The target is a bacterial type II toxin-antitoxin system RelE/ParE family toxin.

Target sequence: MQFIETELFTEDVKKLLDDDEYHKLQVFMAQHPDCGDVIQETGGLRKMRWGARGKGKRSGVRIIYFHRSQRYEIRLLLIYQKGIKDDLTLQEKAVLRMLNERW

Starting antibody Fv, numbered sequentially along each chain: VH: QVQLVQSGAEVKKPGSSVKVSCKASGYDFTKKDIEWVRQAPGQGLEWMGIILPFFNTADYNQRFKGRVTITADESTSTAYMELSSLRSEDTAVYYCARTGEENDAPLALWGQGTLVTVSS VL: DIVMTQTPLSLSVTPGQPASISCRSSQSLLHSDGKNYLHWYLQKPGQSPQLLIYEASNRASGVPDRFSGSGSGTDFTLKISRVEAEDVGVYYCMQRLELPSTFGQGTKLEIK

All structures and outcomes here are computed predictions rather than laboratory measurements.

## Step 1

Is binding preserved, improved, or reduced following heavy-chain F55Y with light-chain L97I?

Result: Predicted to be reduced. Heavy-chain F55 nestles among target I64, L78, Y80, K85 and L88. A hydroxyl may suit this largely nonpolar patch poorly, but the variant cannot be placed reliably, and either change could be responsible.

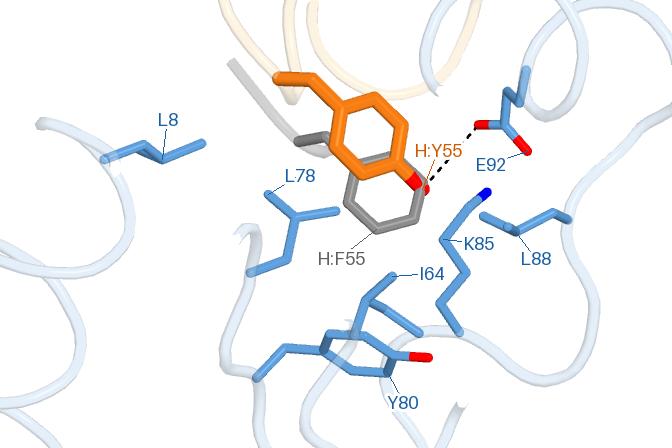
Heavy-chain F55Y near target I64, L78 and Y80, with the old side chain gray, the new orange and target residues blue. The close-ups each come from a single predicted structure, whose polar contacts are dashed; the text goes by what most predictions agree on, which may be fewer bonds.

## Step 2

What happens to binding when the binder carries heavy-chain L52I/F54G?

Result: Predicted binding deteriorates. Heavy-chain L52 rests against target E92 and V95, and heavy-chain F54 against target Y80, I84 and K85. No dependable complex emerges, but glycine presumably leaves a gap where the ring was.

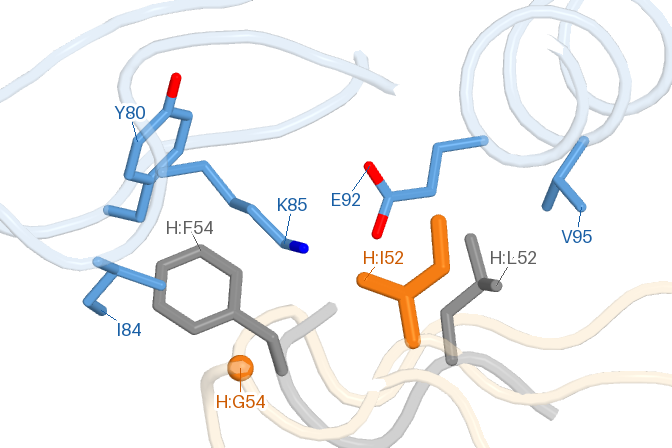
Heavy-chain L52I/F54G near target Y80, I84, E92 and V95.

## Step 3

Does binding get worse or better with heavy-chain F54D and light-chain H31Y?

Result: Worse, by prediction. Aspartate may put an unwelcome charge beside target Y80 and I84, while light-chain H31 only grazes target E41 and L90 beforehand. The variant's own contacts are uncertain.

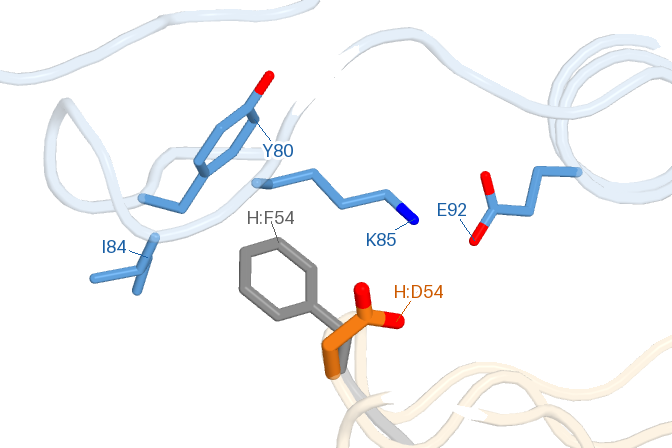
Heavy-chain F54D, overlaid on the parent's pose, near target Y80, I84 and K85.

## Step 4

Does heavy-chain F54G with light-chain H31D retain, exceed, or fall short of the parent sequence's binding?

Result: It is predicted to fall short. Again there is no trustworthy pose. Sharing heavy-chain F54G with step 2 suggests that this position needs some bulk.

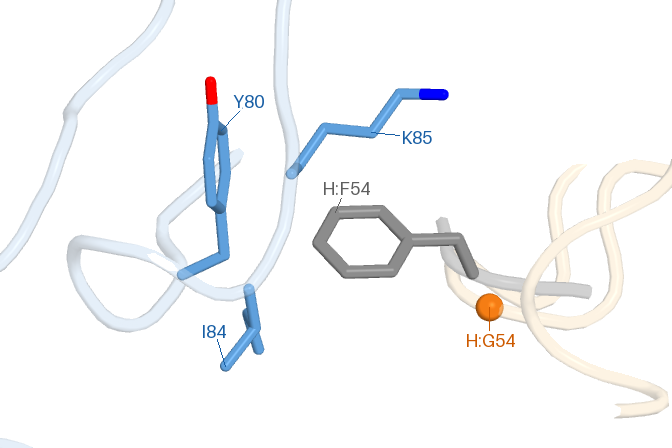
Heavy-chain F54G, overlaid on the parent's pose, near target Y80, I84 and K85.

## Step 5

True or false: heavy-chain D33S with light-chain R96N binds about as well as the parent sequence?

Result: False; predicted binding is better. Heavy-chain D33 hydrogen-bonds to target Q91 but lies near negatively charged target E92. Serine gives up that bond and plausibly relieves the repulsion. Light-chain R96 also bonds to target Q91, and asparagine both lies against it and makes a backbone hydrogen bond. Either change may help, and both enter the parent sequence.

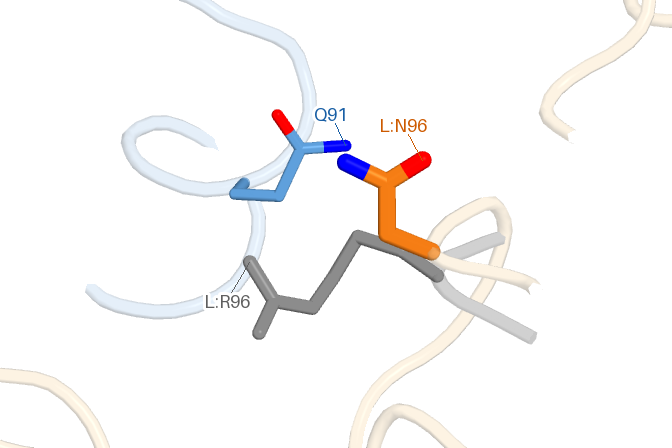
Light-chain R96N beside target Q91.

## Step 6

Is binding preserved, improved, or reduced following heavy-chain D28I/T57V?

Result: Predicted to be preserved. Heavy-chain position 28 has no lasting target contact either way. Valine, similar to threonine in shape, keeps the contact with target L99 but loses the one with target V95. The parent sequence stays.

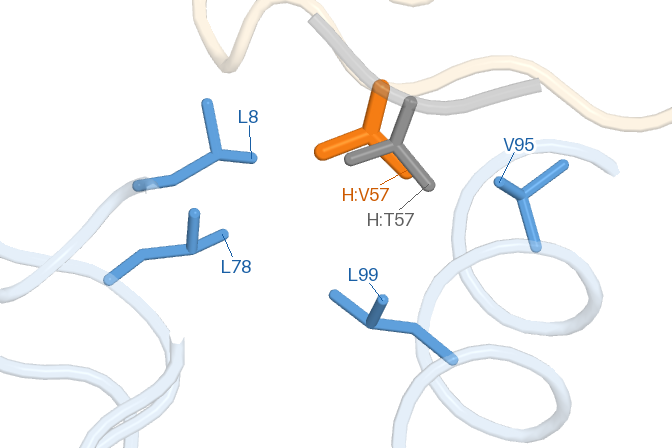
Heavy-chain T57V near target V95 and L99.

## Step 7

What happens to binding with heavy-chain L52H and light-chain L97I?

Result: Predicted binding deteriorates sharply. Histidine trades target E92 for Q91, and heavy-chain F55 loses target I64, Y80 and L88. Light-chain position 97 still just brushes target L90, making the polar ring the likelier cause.

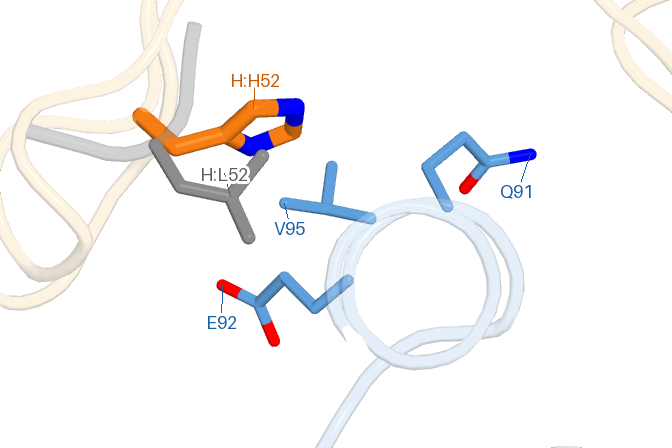
Heavy-chain L52H near target Q91, E92 and V95.

## Step 8

Does binding get worse or better with heavy-chain I50V/F55H?

Result: Far worse, by prediction. Heavy-chain I50 only skims target Q91 and V95, whereas heavy-chain F55 fills a greasy patch. The variant's placement is uncertain, but as in step 1, a more polar ring may fit badly there.

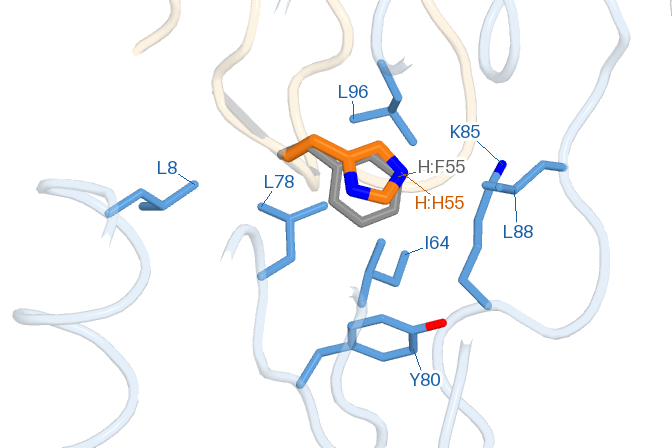
Heavy-chain F55H near target I64, L78, Y80 and L88.

## Step 9

Does heavy-chain N56P with light-chain Y37D retain, exceed, or fall short of the parent sequence's binding?

Result: It is predicted to fall far short. Heavy-chain N56 touches target L8, and light-chain Y37 covers target L90. Proline may distort its loop and aspartate is a poor partner for leucine, though no reliable structure confirms either explanation.

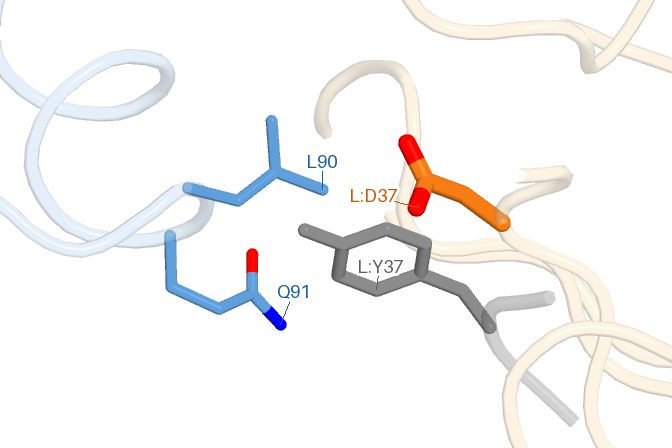
Light-chain Y37D near target L90 and Q91.

## Step 10

True or false: heavy-chain F54I/L107F and the parent sequence bind about equally?

Result: False; the variant is predicted to bind better. Isoleucine keeps the contacts with target Y80, I84 and K85, so nonpolar bulk seems sufficient without a ring. Heavy-chain position 107 stays off the target, while heavy-chain S33 gains a backbone hydrogen bond to target E92. Neither change can be credited alone, and both are carried forward.

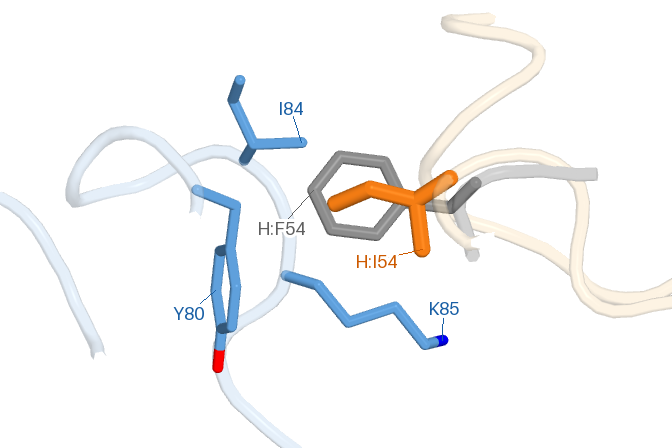
Heavy-chain F54I near target Y80, I84 and K85.

## Step 11

Is binding preserved, improved, or reduced following heavy-chain D59I with light-chain N96Q?

Result: Predicted to be greatly reduced. Isoleucine keeps target V95 and reaches M98, but forfeits aspartate's salt bridge to target R102. Glutamine retains asparagine's contacts with target Q91, so the lost charge is the likelier cause.

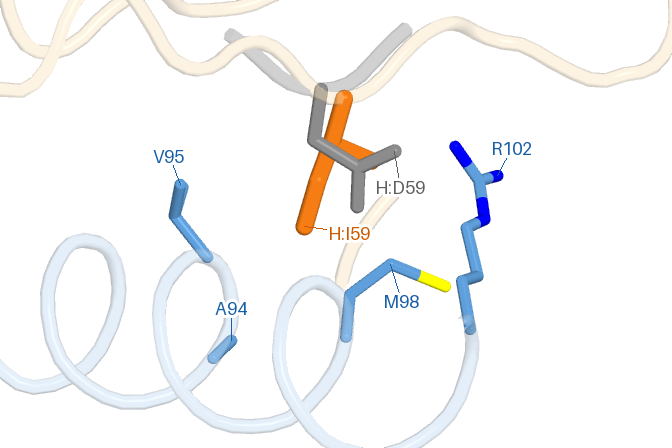
Heavy-chain D59I near target V95, M98 and R102.

## Step 12

What happens to binding when the binder carries light-chain Y37D/L97M?

Result: Predicted binding deteriorates sharply. No credible pose is found. Light-chain L97 hardly meets target L90, so, together with step 9, this points to losing tyrosine's cover over that leucine.

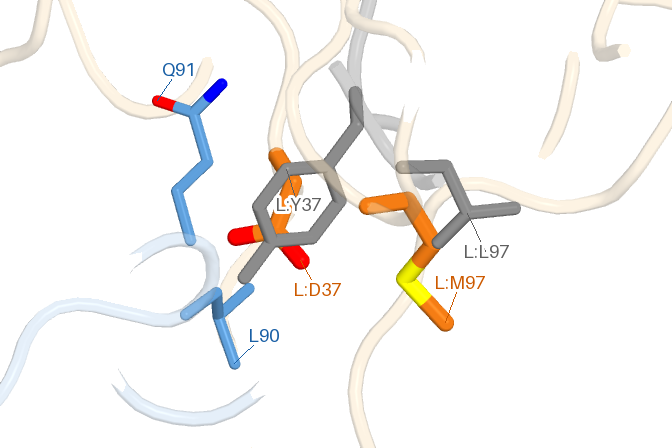
Light-chain Y37D/L97M near target L90 and Q91.

## Step 13

Does binding get worse or better with heavy-chain L52F and light-chain S32N?

Result: Worse, by prediction. Phenylalanine keeps target E92 and V95 but swaps L96 for Q91, and heavy-chain S33 loses a hydrogen bond to target E92. The ring may be too bulky. Light-chain position 32 remains out of contact.

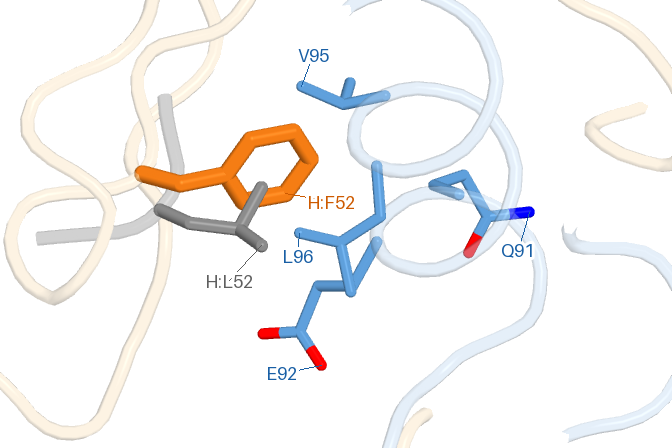
Heavy-chain L52F near target Q91, E92, V95 and L96.

## Step 14

Does heavy-chain I50T with light-chain Y37Q retain, exceed, or fall short of the parent sequence's binding?

Result: It is predicted to fall far short. Threonine meets target Q91 and V95 more fully, but glutamine loses tyrosine's hold on target L90. The binder shifts, and heavy-chain I54 leaves target Y80 and I84, suggesting that the tyrosine helps anchor the complex.

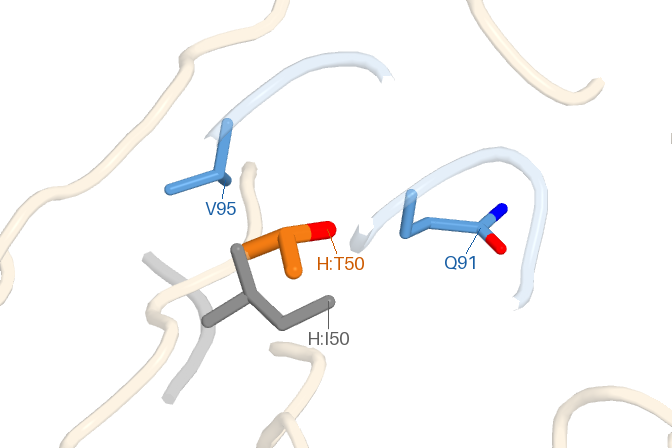
Heavy-chain I50T near target Q91 and V95.

## Step 15

True or false: heavy-chain T30V with light-chain L99N binds about as well as the parent sequence?

Result: True; predicted binding is about equal. Valine settles more firmly on target I84, while asparagine loosens the contact with target Q91 and A94. The effects may cancel, and neither change is kept.

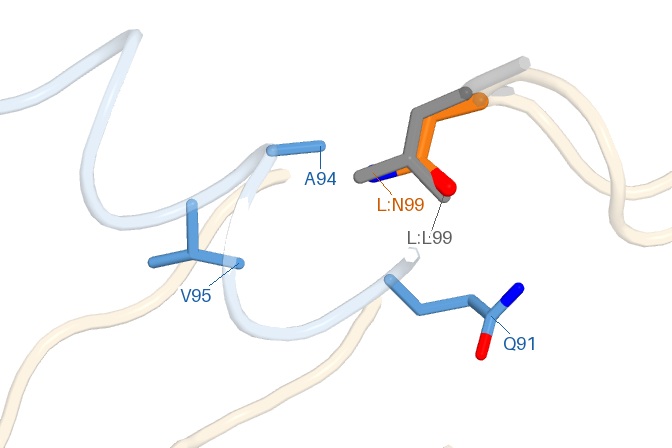
Light-chain L99N near target Q91 and A94.

## Step 16

Is binding preserved, improved, or reduced following heavy-chain T57M with light-chain N96E?

Result: Predicted to be greatly reduced. Methionine leaves target V95 for L78 and L96, and glutamate loses the backbone hydrogen bond to target Q91, although other binder residues gain bonds to it. Crowding or the added charge could be responsible.

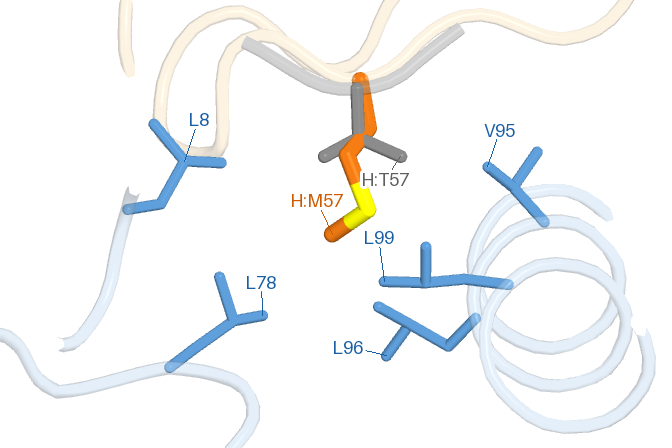
Heavy-chain T57M near target L78, V95, L96 and L99.

## Step 17

What happens to binding when the current parent sequence carries heavy-chain D28I/T57V?

Result: Predicted binding improves greatly. Direct contacts do not explain it: isoleucine makes none consistently, and valine touches target V95 and L99 more lightly than threonine. However, heavy-chain T30 and K31 gain hydrogen bonds to the backbone of target I84, and the latter also to target D86, so their loop may be better seated. This pair is neutral in step 6, suggesting that its benefit depends on heavy-chain F54I/L107F. Both changes are kept.

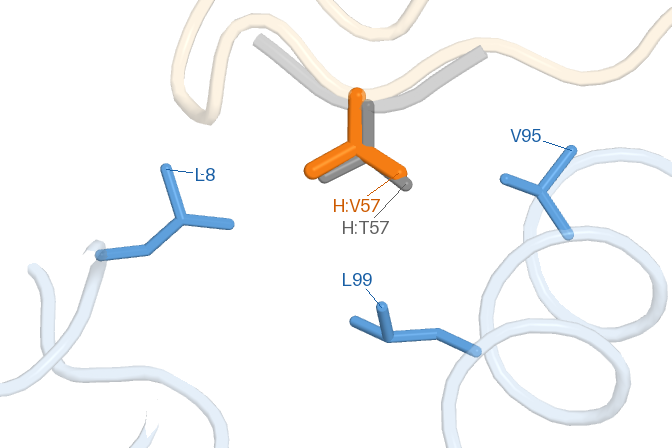
Heavy-chain T57V near target L8, V95 and L99.

## Step 18

Does binding get worse or better with heavy-chain L52H and light-chain L99H?

Result: Far worse, by prediction. The light-chain histidine replaces packing against target Q91 and A94 with a hydrogen bond to the former. Heavy-chain positions 52 and 33 both lose target E92, implicating heavy-chain L52H as in step 7.

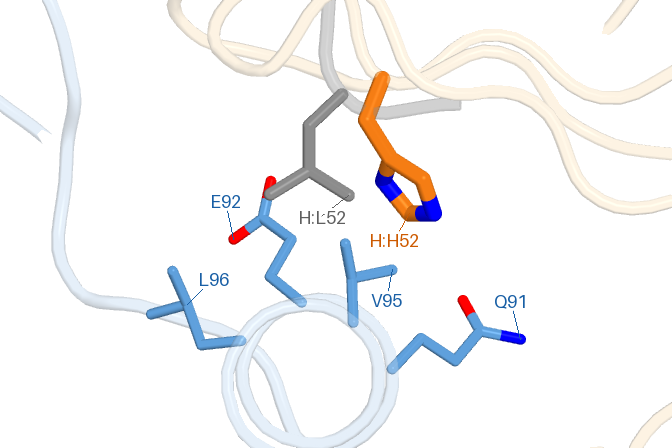
Heavy-chain L52H near target Q91, E92 and V95.

## What the predictions favor

The best design carries heavy-chain D28I/D33S/F54I/T57V/L107F and light-chain R96N, and is predicted to bind far better than the start.

Final sequence: VH: QVQLVQSGAEVKKPGSSVKVSCKASGYIFTKKSIEWVRQAPGQGLEWMGIILPIFNVADYNQRFKGRVTITADESTSTAYMELSSLRSEDTAVYYCARTGEENDAPFALWGQGTLVTVSS VL: DIVMTQTPLSLSVTPGQPASISCRSSQSLLHSDGKNYLHWYLQKPGQSPQLLIYEASNRASGVPDRFSGSGSGTDFTLKISRVEAEDVGVYYCMQNLELPSTFGQGTKLEIK

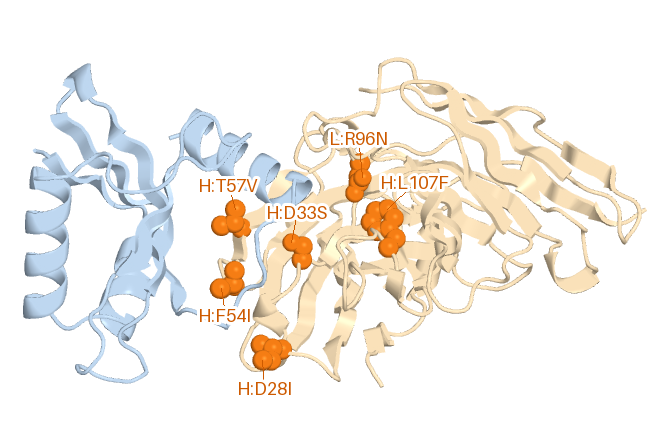
The final complex, target pale blue and binder pale orange, with side chains that differ from the start as orange spheres.

The predictions favor a nonpolar core in the second heavy-chain binding loop: leucine at 52 against target E92 and V95, isoleucine at 54 against target Y80 and I84, and phenylalanine at 55 against target L78 and Y80. On the light chain, they favor tyrosine at 37 over target L90 and neutral asparagine at 96 beside target Q91.

Around this core, they favor hydrogen bonds from heavy-chain positions 30 and 31 to the target's I84–D86 loop, and a small, uncharged residue at heavy-chain 33 beside target E92. Aspartate appears preferable at heavy-chain 59, although its salt bridge is absent from the final model.

Because the changes come in pairs, single-residue lessons remain inferences. Still, the predictions argue against polar rings at heavy-chain 52 and 55, extra bulk at heavy-chain 52, glycine or aspartate at heavy-chain 54, and smaller polar replacements for light-chain Y37.